# Mutating a minibinder against a bacterial S1 motif protein

The target is a bacterial S1 motif domain-containing protein, possibly just one domain of it.

Target sequence: MSSEEMNKRSIEEEPENVEFSEGDEVQIKVDQFTDLGIKAIINNKYYGLVYNNDIYKDLEIGDETTAYIKKIRDDNRIDLSLRKIGYGRIEDAKEKILKTLKNEGGFLALNDNSSPEEIKEKLEMSKGSFKKAIGGLYKERIIDITDKGIKIK

Starting binder: NLTPEEEKQIKKLVEGTYGALSEELLKILESEAGKKLFEKYLAEKRKRIAEEHPEDSEAYKNRMNGVKNARRAVERALKKYREERAKKGNQ

Structure prediction before any mutation:
């Protein structure tokens, strides 16, 4: 058995214990493309998956890049993100909301209580991302949030 | 016209897990027949995804993006292949 075959056999797909937690920064090497996304090697020790939906830049086999632990599943499989958890996606959501507000005359009939379906249809984002983004925009004094909707201040 | 083995290689690319694309496969994909068959198999895969997964599901979105990413990866690999060939032709 070659050294390369032995090294790959040491990479754990479902590790029982890892030295990191959700949100932690790790180094990955792209190993394979699969139907679900990129299968990558984390810290030369574990396999993880970057889903197709989370691939925003071109990557090739053997590329090394920084990634973040998105989730450690109940079966111990590891999901990865190419973006820092939470922060970068919130800023993208803020920008989309402001662009839509400007296009709609400074008002949207959406708020914290709007259904996920209404939010997805109007803004193409999750309700969680929407709520975090409007909270941030409100704290920054860029928008008002009312029971009838959100508007530019 | 493609041989049955060449057709099988394209099908395996569309349906499987893959690493770097071989020069042999890239030659096939560069041909008019290979490109047409590749696009045909991608279209068939999109149809199966639609049949197996609700259109508003995360599984549908993820697998459709996988098809898009596979096409993009082939395009990048073909571009690199043609550039490498052009460099050798200038020697």
């Amino acid at each position: 058995m070659s050294s390369e075959e032995m090294n790959k056999r040491s990479i754990e797909e479902e590790p029982e214990n890892v030295e990191f937690s959700e949100g932690d920064e790790v180094q990955i090497k792209v190993d394979q493309f699969t139907d679900l996304g990129i299968k990558a090697i984390i810290n030369n020790k574990y396999y993880g998956l970057v889903y197709n939906n989370d691939i925003y830049k071109d990557l090739e086999i053997g590329d090394e890049t920084t990634a973040y632990i998105k989730k450690i599943r109940d079966d111990n499989r590891i999901d990865l993100s190419l973006r820092k958890i939470g922060y970068g996606r919130i800023e993208d959501a803020k920008e989309k909301i402001l662009k839509t507000l400007k296009n709609e005359g400074g008002f949207l009939a959406l708020n914290d209580n709007s259904s996920p379906e209404e939010i997805k249809e109007k803004l193409e984002m999750s309700k969680g991302s929407f709520k975090k983004a409007i909270g941030g925009l409100y704290k920054e004094r860029i928008i008002d949030i009312t029971d009838k909707g959100i508007k530019i201040k | 016209n493609l041989t049955p083995e060449e057709e099988k290689q394209i099908k395996k690319l569309v349906e499987g897990t893959y690493g770097a694309l071989s020069e042999e496969l890239l030659k096939i994909l560069e041909s008019e027949a290979g490109k047409k068959l590749f696009e045909k198999y991608l279209a068939e895969k999109r149809k199966r995804i639609a049949e197996e997964h609700p259109e508003d599901s995360e599984a549908y979105k993820n697998r459709m993006n996988g098809v898009k990413n596979a096409r993009r990866a082939v395009e990048r690999a073909l571009k690199k292949y043609r550039e490498e060939r052009a460099k050798k032709g200038n020697q």

Every structure and binding outcome here is computed, and none has been measured.

## G66P

Binder G66, in helix 4, only grazes target N52. True or false: G66P binds less tightly than the starting design.

Prediction: True, by a wide margin. The model finds no reliable bound pose. Proline lacks the backbone NH a helix needs, so it probably distorts helix 4.

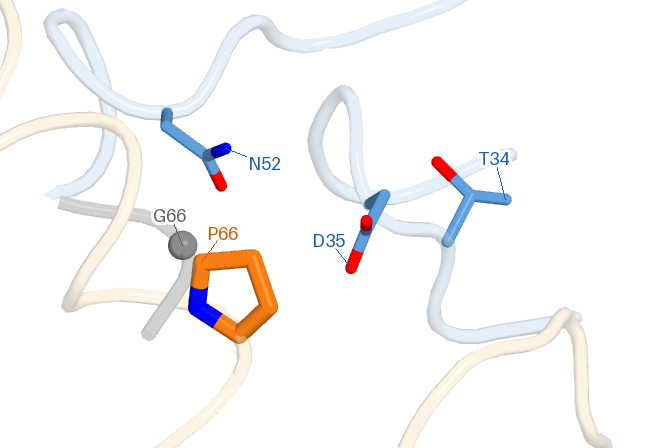
G66P near target T34, D35 and N52, with the old side chain gray, the new one orange and target residues blue. Only one of the repeated predictions is pictured each time, with dashes for its possible hydrogen bonds; the text follows the consensus of the predictions, so the two can differ.

## A73R

Binder A73, also in helix 4, has no lasting target contact. Is A73R worth synthesizing for tighter binding?

Prediction: Yes, likely worth it. R73 packs against target F33 and E60 and forms a salt bridge with E60, while binder K80 loses its own. Binder R63 also pairs with target D35. Arginine's reach and charge plausibly suit this aromatic and acidic patch. A73R joins the working design.

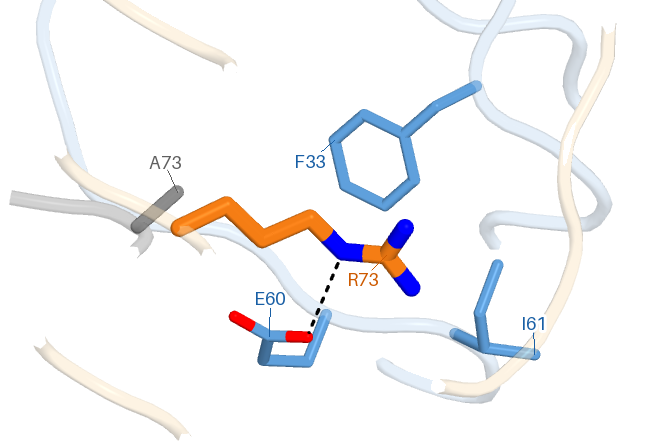
A73R beside target F33, E60 and I61.

## Y18K and N69Q

Binder loop residue Y18 shares a backbone hydrogen bond with target F33, and N69 in helix 4 brushes target N52 and I55. Would this variant bind more weakly than the working design, or more strongly?

Prediction: Probably neither. K18 rests against target Q32, and binder T17 takes over the F33 bond. Q69 hydrogen-bonds to N52's backbone and packs against I55, but binder R73 loses its salt bridge. Gains and losses may cancel, and neither mutation is kept.

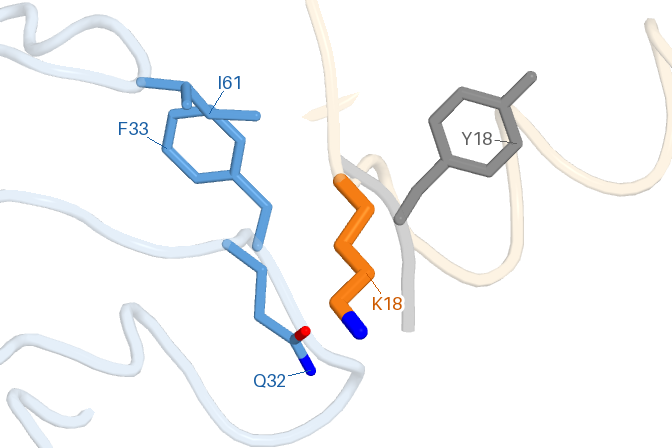
Y18K beside target Q32, F33 and I61.

## G19P and R72Y

Binder G19, in the loop, lightly touches target I61, while R72 in helix 4 forms a salt bridge with target D58. Does this pair enhance binding?

Prediction: No, it is essentially unaltered. P19 stays marginal and Y72 makes no steady contact. Binder Y18 gains contacts with target F33, T34 and D35, perhaps offsetting the lost bridge. The working design stands.

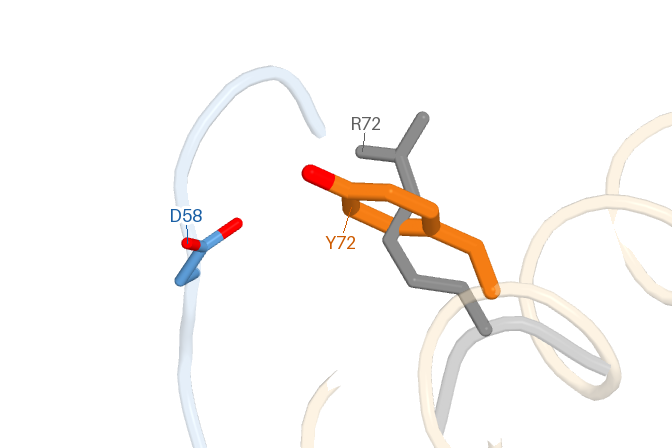
R72Y beside target D58.

## E15N

Binder E15, in helix 1, makes only glancing contact with target D35. Judge E15N: does binding drop?

Prediction: No, it climbs. N15 is just as peripheral. Binder Y18 gains packing against target F33, while R73 loses its bridge to target E60. These contacts do not clearly explain the gain, but removing a negative charge near D35 may ease repulsion. E15N is carried forward.

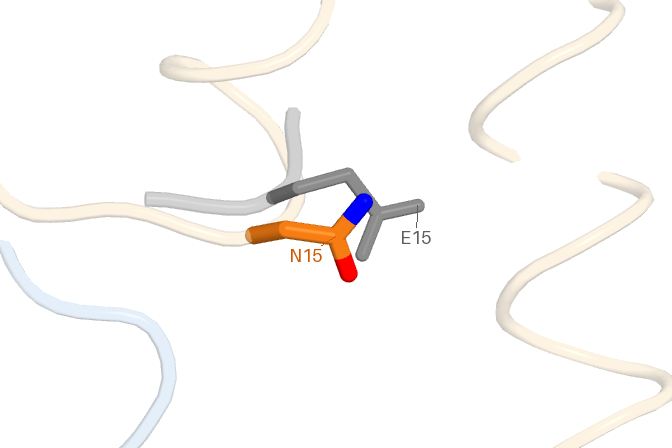
E15N, with no target residue close enough to draw.

## R73A

Binder R73 now lies against target F33. True or false: returning it to alanine loosens binding.

Prediction: True, it binds less tightly. Alanine makes no lasting contact, apparently too short to reach F33. This agrees with the earlier A73R result, and arginine stays.

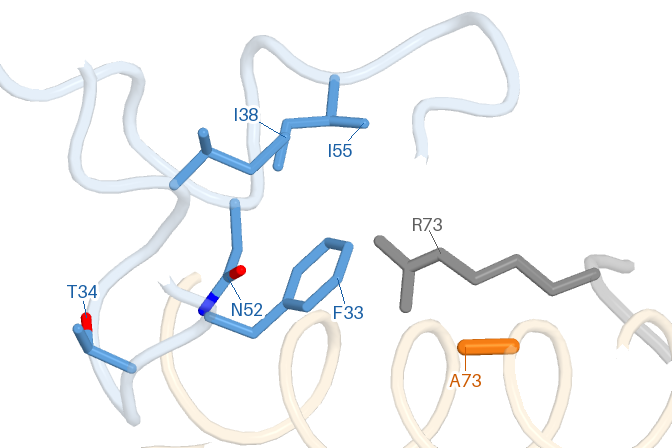
R73A with target F33, T34, I38, N52 and I55.

## R72Y

Binder R72 packs against target D58 and pairs with its charge. Is R72Y on its own worth making for tighter binding?

Prediction: No, it probably binds worse. Neutral tyrosine cannot replace the salt bridge and finds no steady partner. Its earlier, even result came with G19P and before E15N, so that context may have masked the cost. R72 stays.

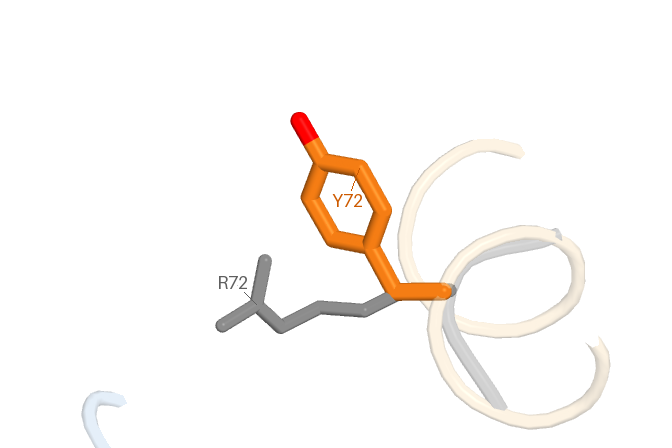
R72Y, with the old binder overlaid on the new pose and no target residue near enough to show.

## R73M

Binder R73's steady partner is target F33. Would methionine here weaken binding or strengthen it?

Prediction: Weaken it, most likely. M73 still packs against F33, and binder K80 regains its bridge to target E60, so the contacts alone do not explain the decline. Positive charge may matter near the acidic target residues even without a steady salt bridge. R73 is retained.

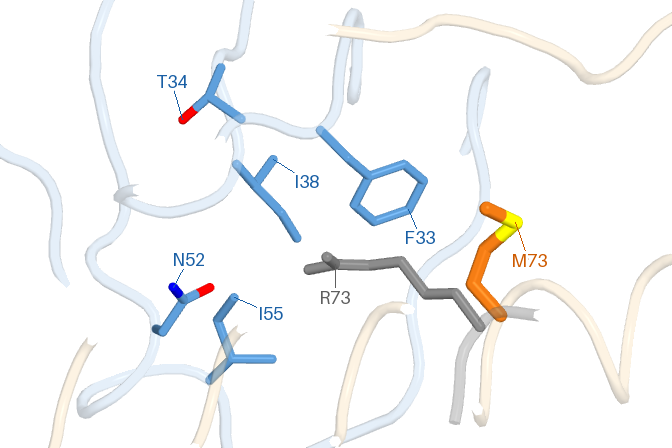
R73M with target F33, T34, I38, N52 and I55.

## T17M

Binder loop residue T17 nestles against target Q32 and T34. Is binding enhanced by T17M?

Prediction: No, it is diminished. M17 holds neither contact, and binder Y18 loses its backbone bond to target F33, although R73 regains its salt bridge. Compact threonine probably seats the loop against the target strand better than long methionine does. T17 stays.

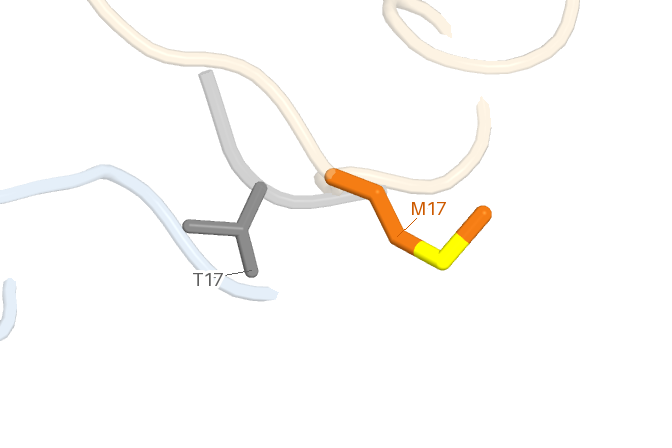
T17M, with the old binder overlaid on the new pose and no target residue within drawing range.

## A20E and E55P

Binder A20 packs against target I61, while E55, in another loop, has no regular partner. Does binding drop with these mutations?

Prediction: No, it holds steady. E20 keeps the I61 contact and P55 stays clear of the target, so the interface seems little changed. Neither is adopted.

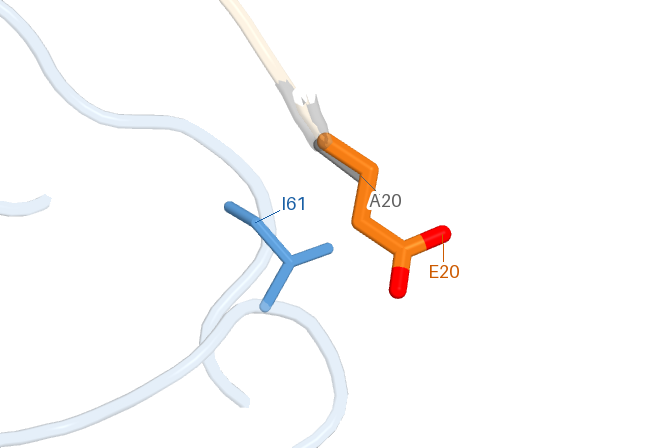
A20E beside target I61, with the old binder overlaid on the new pose.

## E58M and R76F

In helix 4, binder E58 hydrogen-bonds to target N53. Binder R76 forms salt bridges with target D58 and E60 and bonds to L59's backbone. True or false: this variant binds less tightly than the working design.

Prediction: True, much less tightly. M58 only skims N53, and F76 packs against D58 without any of arginine's polar bonds. Losing those is the likelier cause, though this pair cannot separate the effects. Both mutations are dropped.

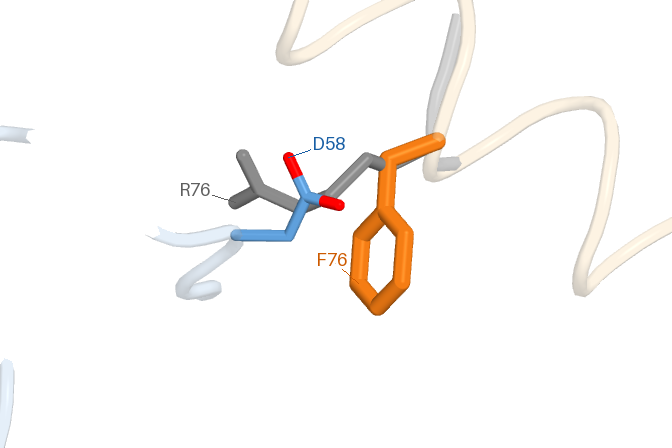
R76F beside target D58, with the old binder overlaid on the new pose.

## R73K and R76Q

Binder R73 leans on target F33, and R76 engages target D58, L59 and E60. Is this double mutation worth synthesizing for tighter binding?

Prediction: No, it probably binds far worse. K73 keeps F33 and picks up L59 and E60, while Q76 only hydrogen-bonds to D58. Binder A20 also slips off target I61. Lysine apparently cannot make up for lost charge at 76, though either mutation could contribute. Both arginines stay.

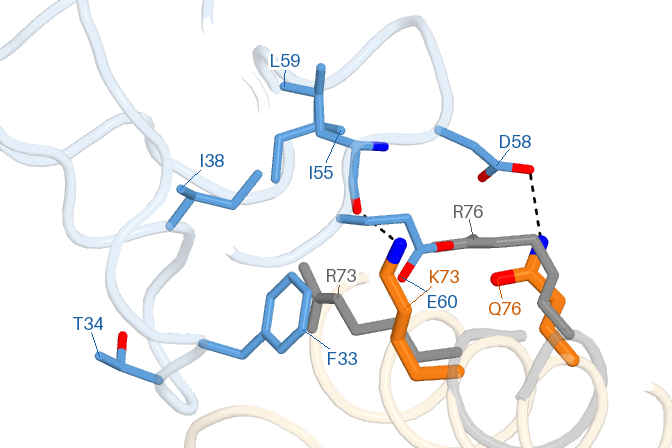
R73K and R76Q with target F33, T34, I38, I55, D58, L59 and E60.

## K61Q and N65T

In helix 4, binder K61 grazes target N53, while N65 packs against target N52 and hydrogen-bonds to N53. Would this variant bind more weakly or more strongly?

Prediction: Roughly the same. Q61 remains peripheral, and T65 preserves the hydrogen bond while packing against both asparagines. Binder N62 loses its packing against N53. Threonine seems an adequate polar substitute, but the pair is not kept.

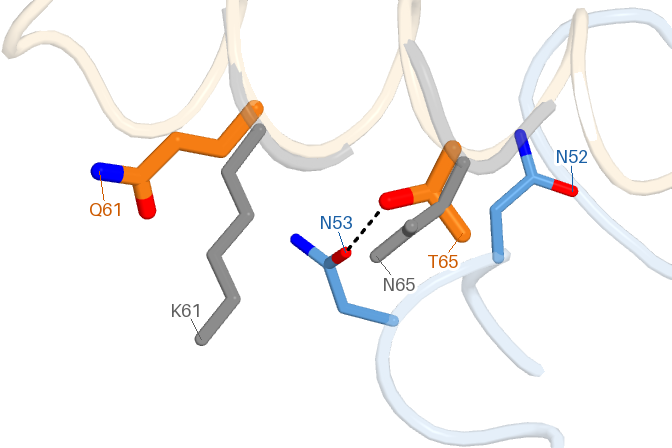
N65T and K61Q beside target N52 and N53.

## E58M

Binder E58 hydrogen-bonds to target N53. Does E58M alone enhance binding?

Prediction: No, it is essentially unaltered. Methionine gives up the bond at little apparent cost, which points to R76F as the main problem in the earlier pairing. The working design is unchanged.

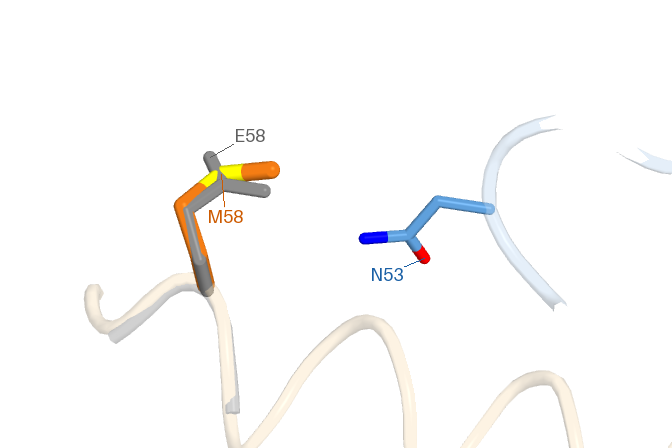
E58M beside target N53.

## A20R and N69L

Binder A20 sits against target I61, and N69 only brushes target N52 and I55. Judge this variant: does binding drop?

Prediction: No, it climbs. R20 keeps the I61 packing and adds a hydrogen bond to its backbone. L69 packs against N52 and I55, plausibly a good nonpolar match for the isoleucine. Binder K80 regains target E60, while R76 loses its bond to target L59. Either mutation could drive the gain, and both are carried forward.

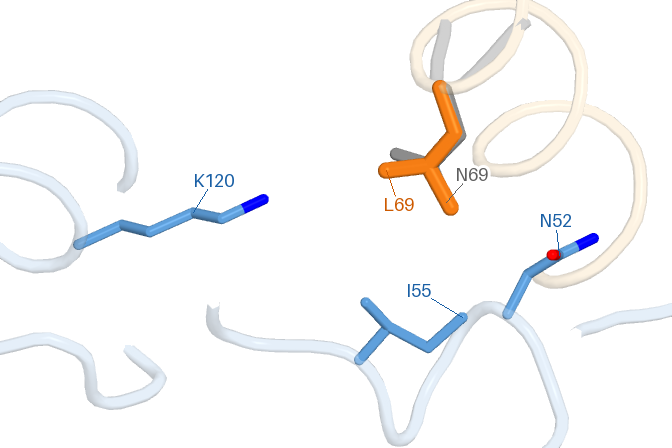
N69L with target N52, I55 and K120, the old binder overlaid on the new pose.

## G19N and K61L

Binder G19 lightly touches target D31, F33 and I61, and K61 skims target N53. True or false: this variant binds less tightly than the working design.

Prediction: True. L61 remains marginal. N19 packs against target Q32 and I61 and bonds to F33's backbone, but binder T17 loses its packing and Y18 its backbone bond. Asparagine may displace the loop, although K61L's share is unknown. Neither is kept.

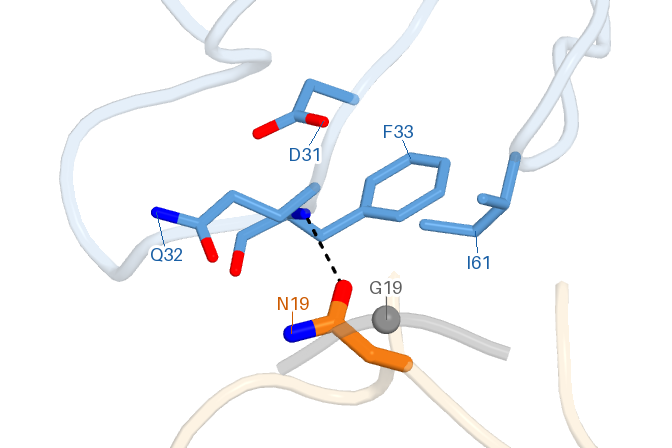
G19N with target D31, Q32, F33 and I61.

## R73E

Binder R73 rests on target F33. Is R73E worth making for tighter binding?

Prediction: No, it probably binds far worse. E73 still touches F33, but binder R63, L69 and R72 lose packing against target L36, I55 and D58, respectively. Repulsion from target D58 and E60 may shift helix 4. Arginine stays.

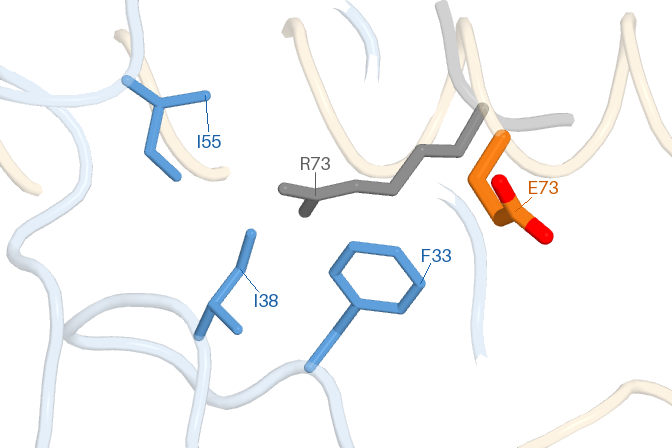
R73E with target F33, I38 and I55.

## What the target wants

The best design combines E15N, A20R, N69L and A73R. It has a confidently modelled interface and is predicted to bind far better than the start.

Final binder: NLTPEEEKQIKKLVNGTYGRLSEELLKILESEAGKKLFEKYLAEKRKRIAEEHPEDSEAYKNRMNGVKLARRRVERALKKYREERAKKGNQ

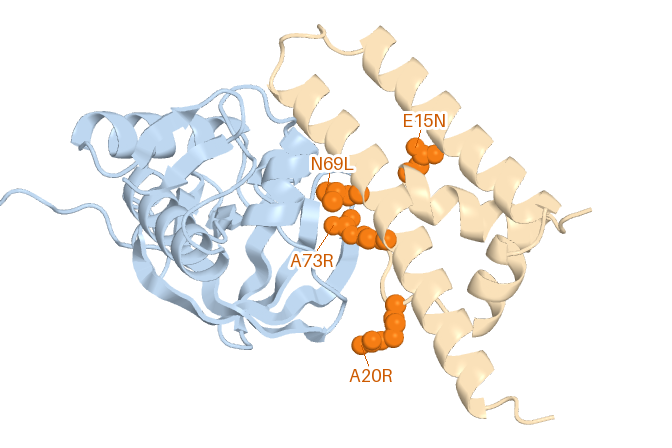
The final complex, with the target pale blue, the binder pale orange and mutated side chains as orange spheres.

The predictions favor positive charge along helix 4. Binder R72, R76 and K80 meet target D58 and E60, while R73 covers target F33 and outperforms alanine, methionine and especially glutamate. Near target D35, they favor neutral asparagine over glutamate at binder position 15, with binder K45 and R63 supplying salt bridges.

Binder N62, never mutated, hydrogen-bonds to the backbone of target L36, N52 and N53, and a small polar residue suits binder position 65 alongside it. Leucine at 69, against target I55, and arginine at 20, against target I61, are favored as a pair. The binder loop appears to need compact T17 and a backbone bond to target F33.

The models argue against proline at binder position 66, a long side chain at 17, an acid at 73, and trading the arginines at 72 or 76 for neutral residues.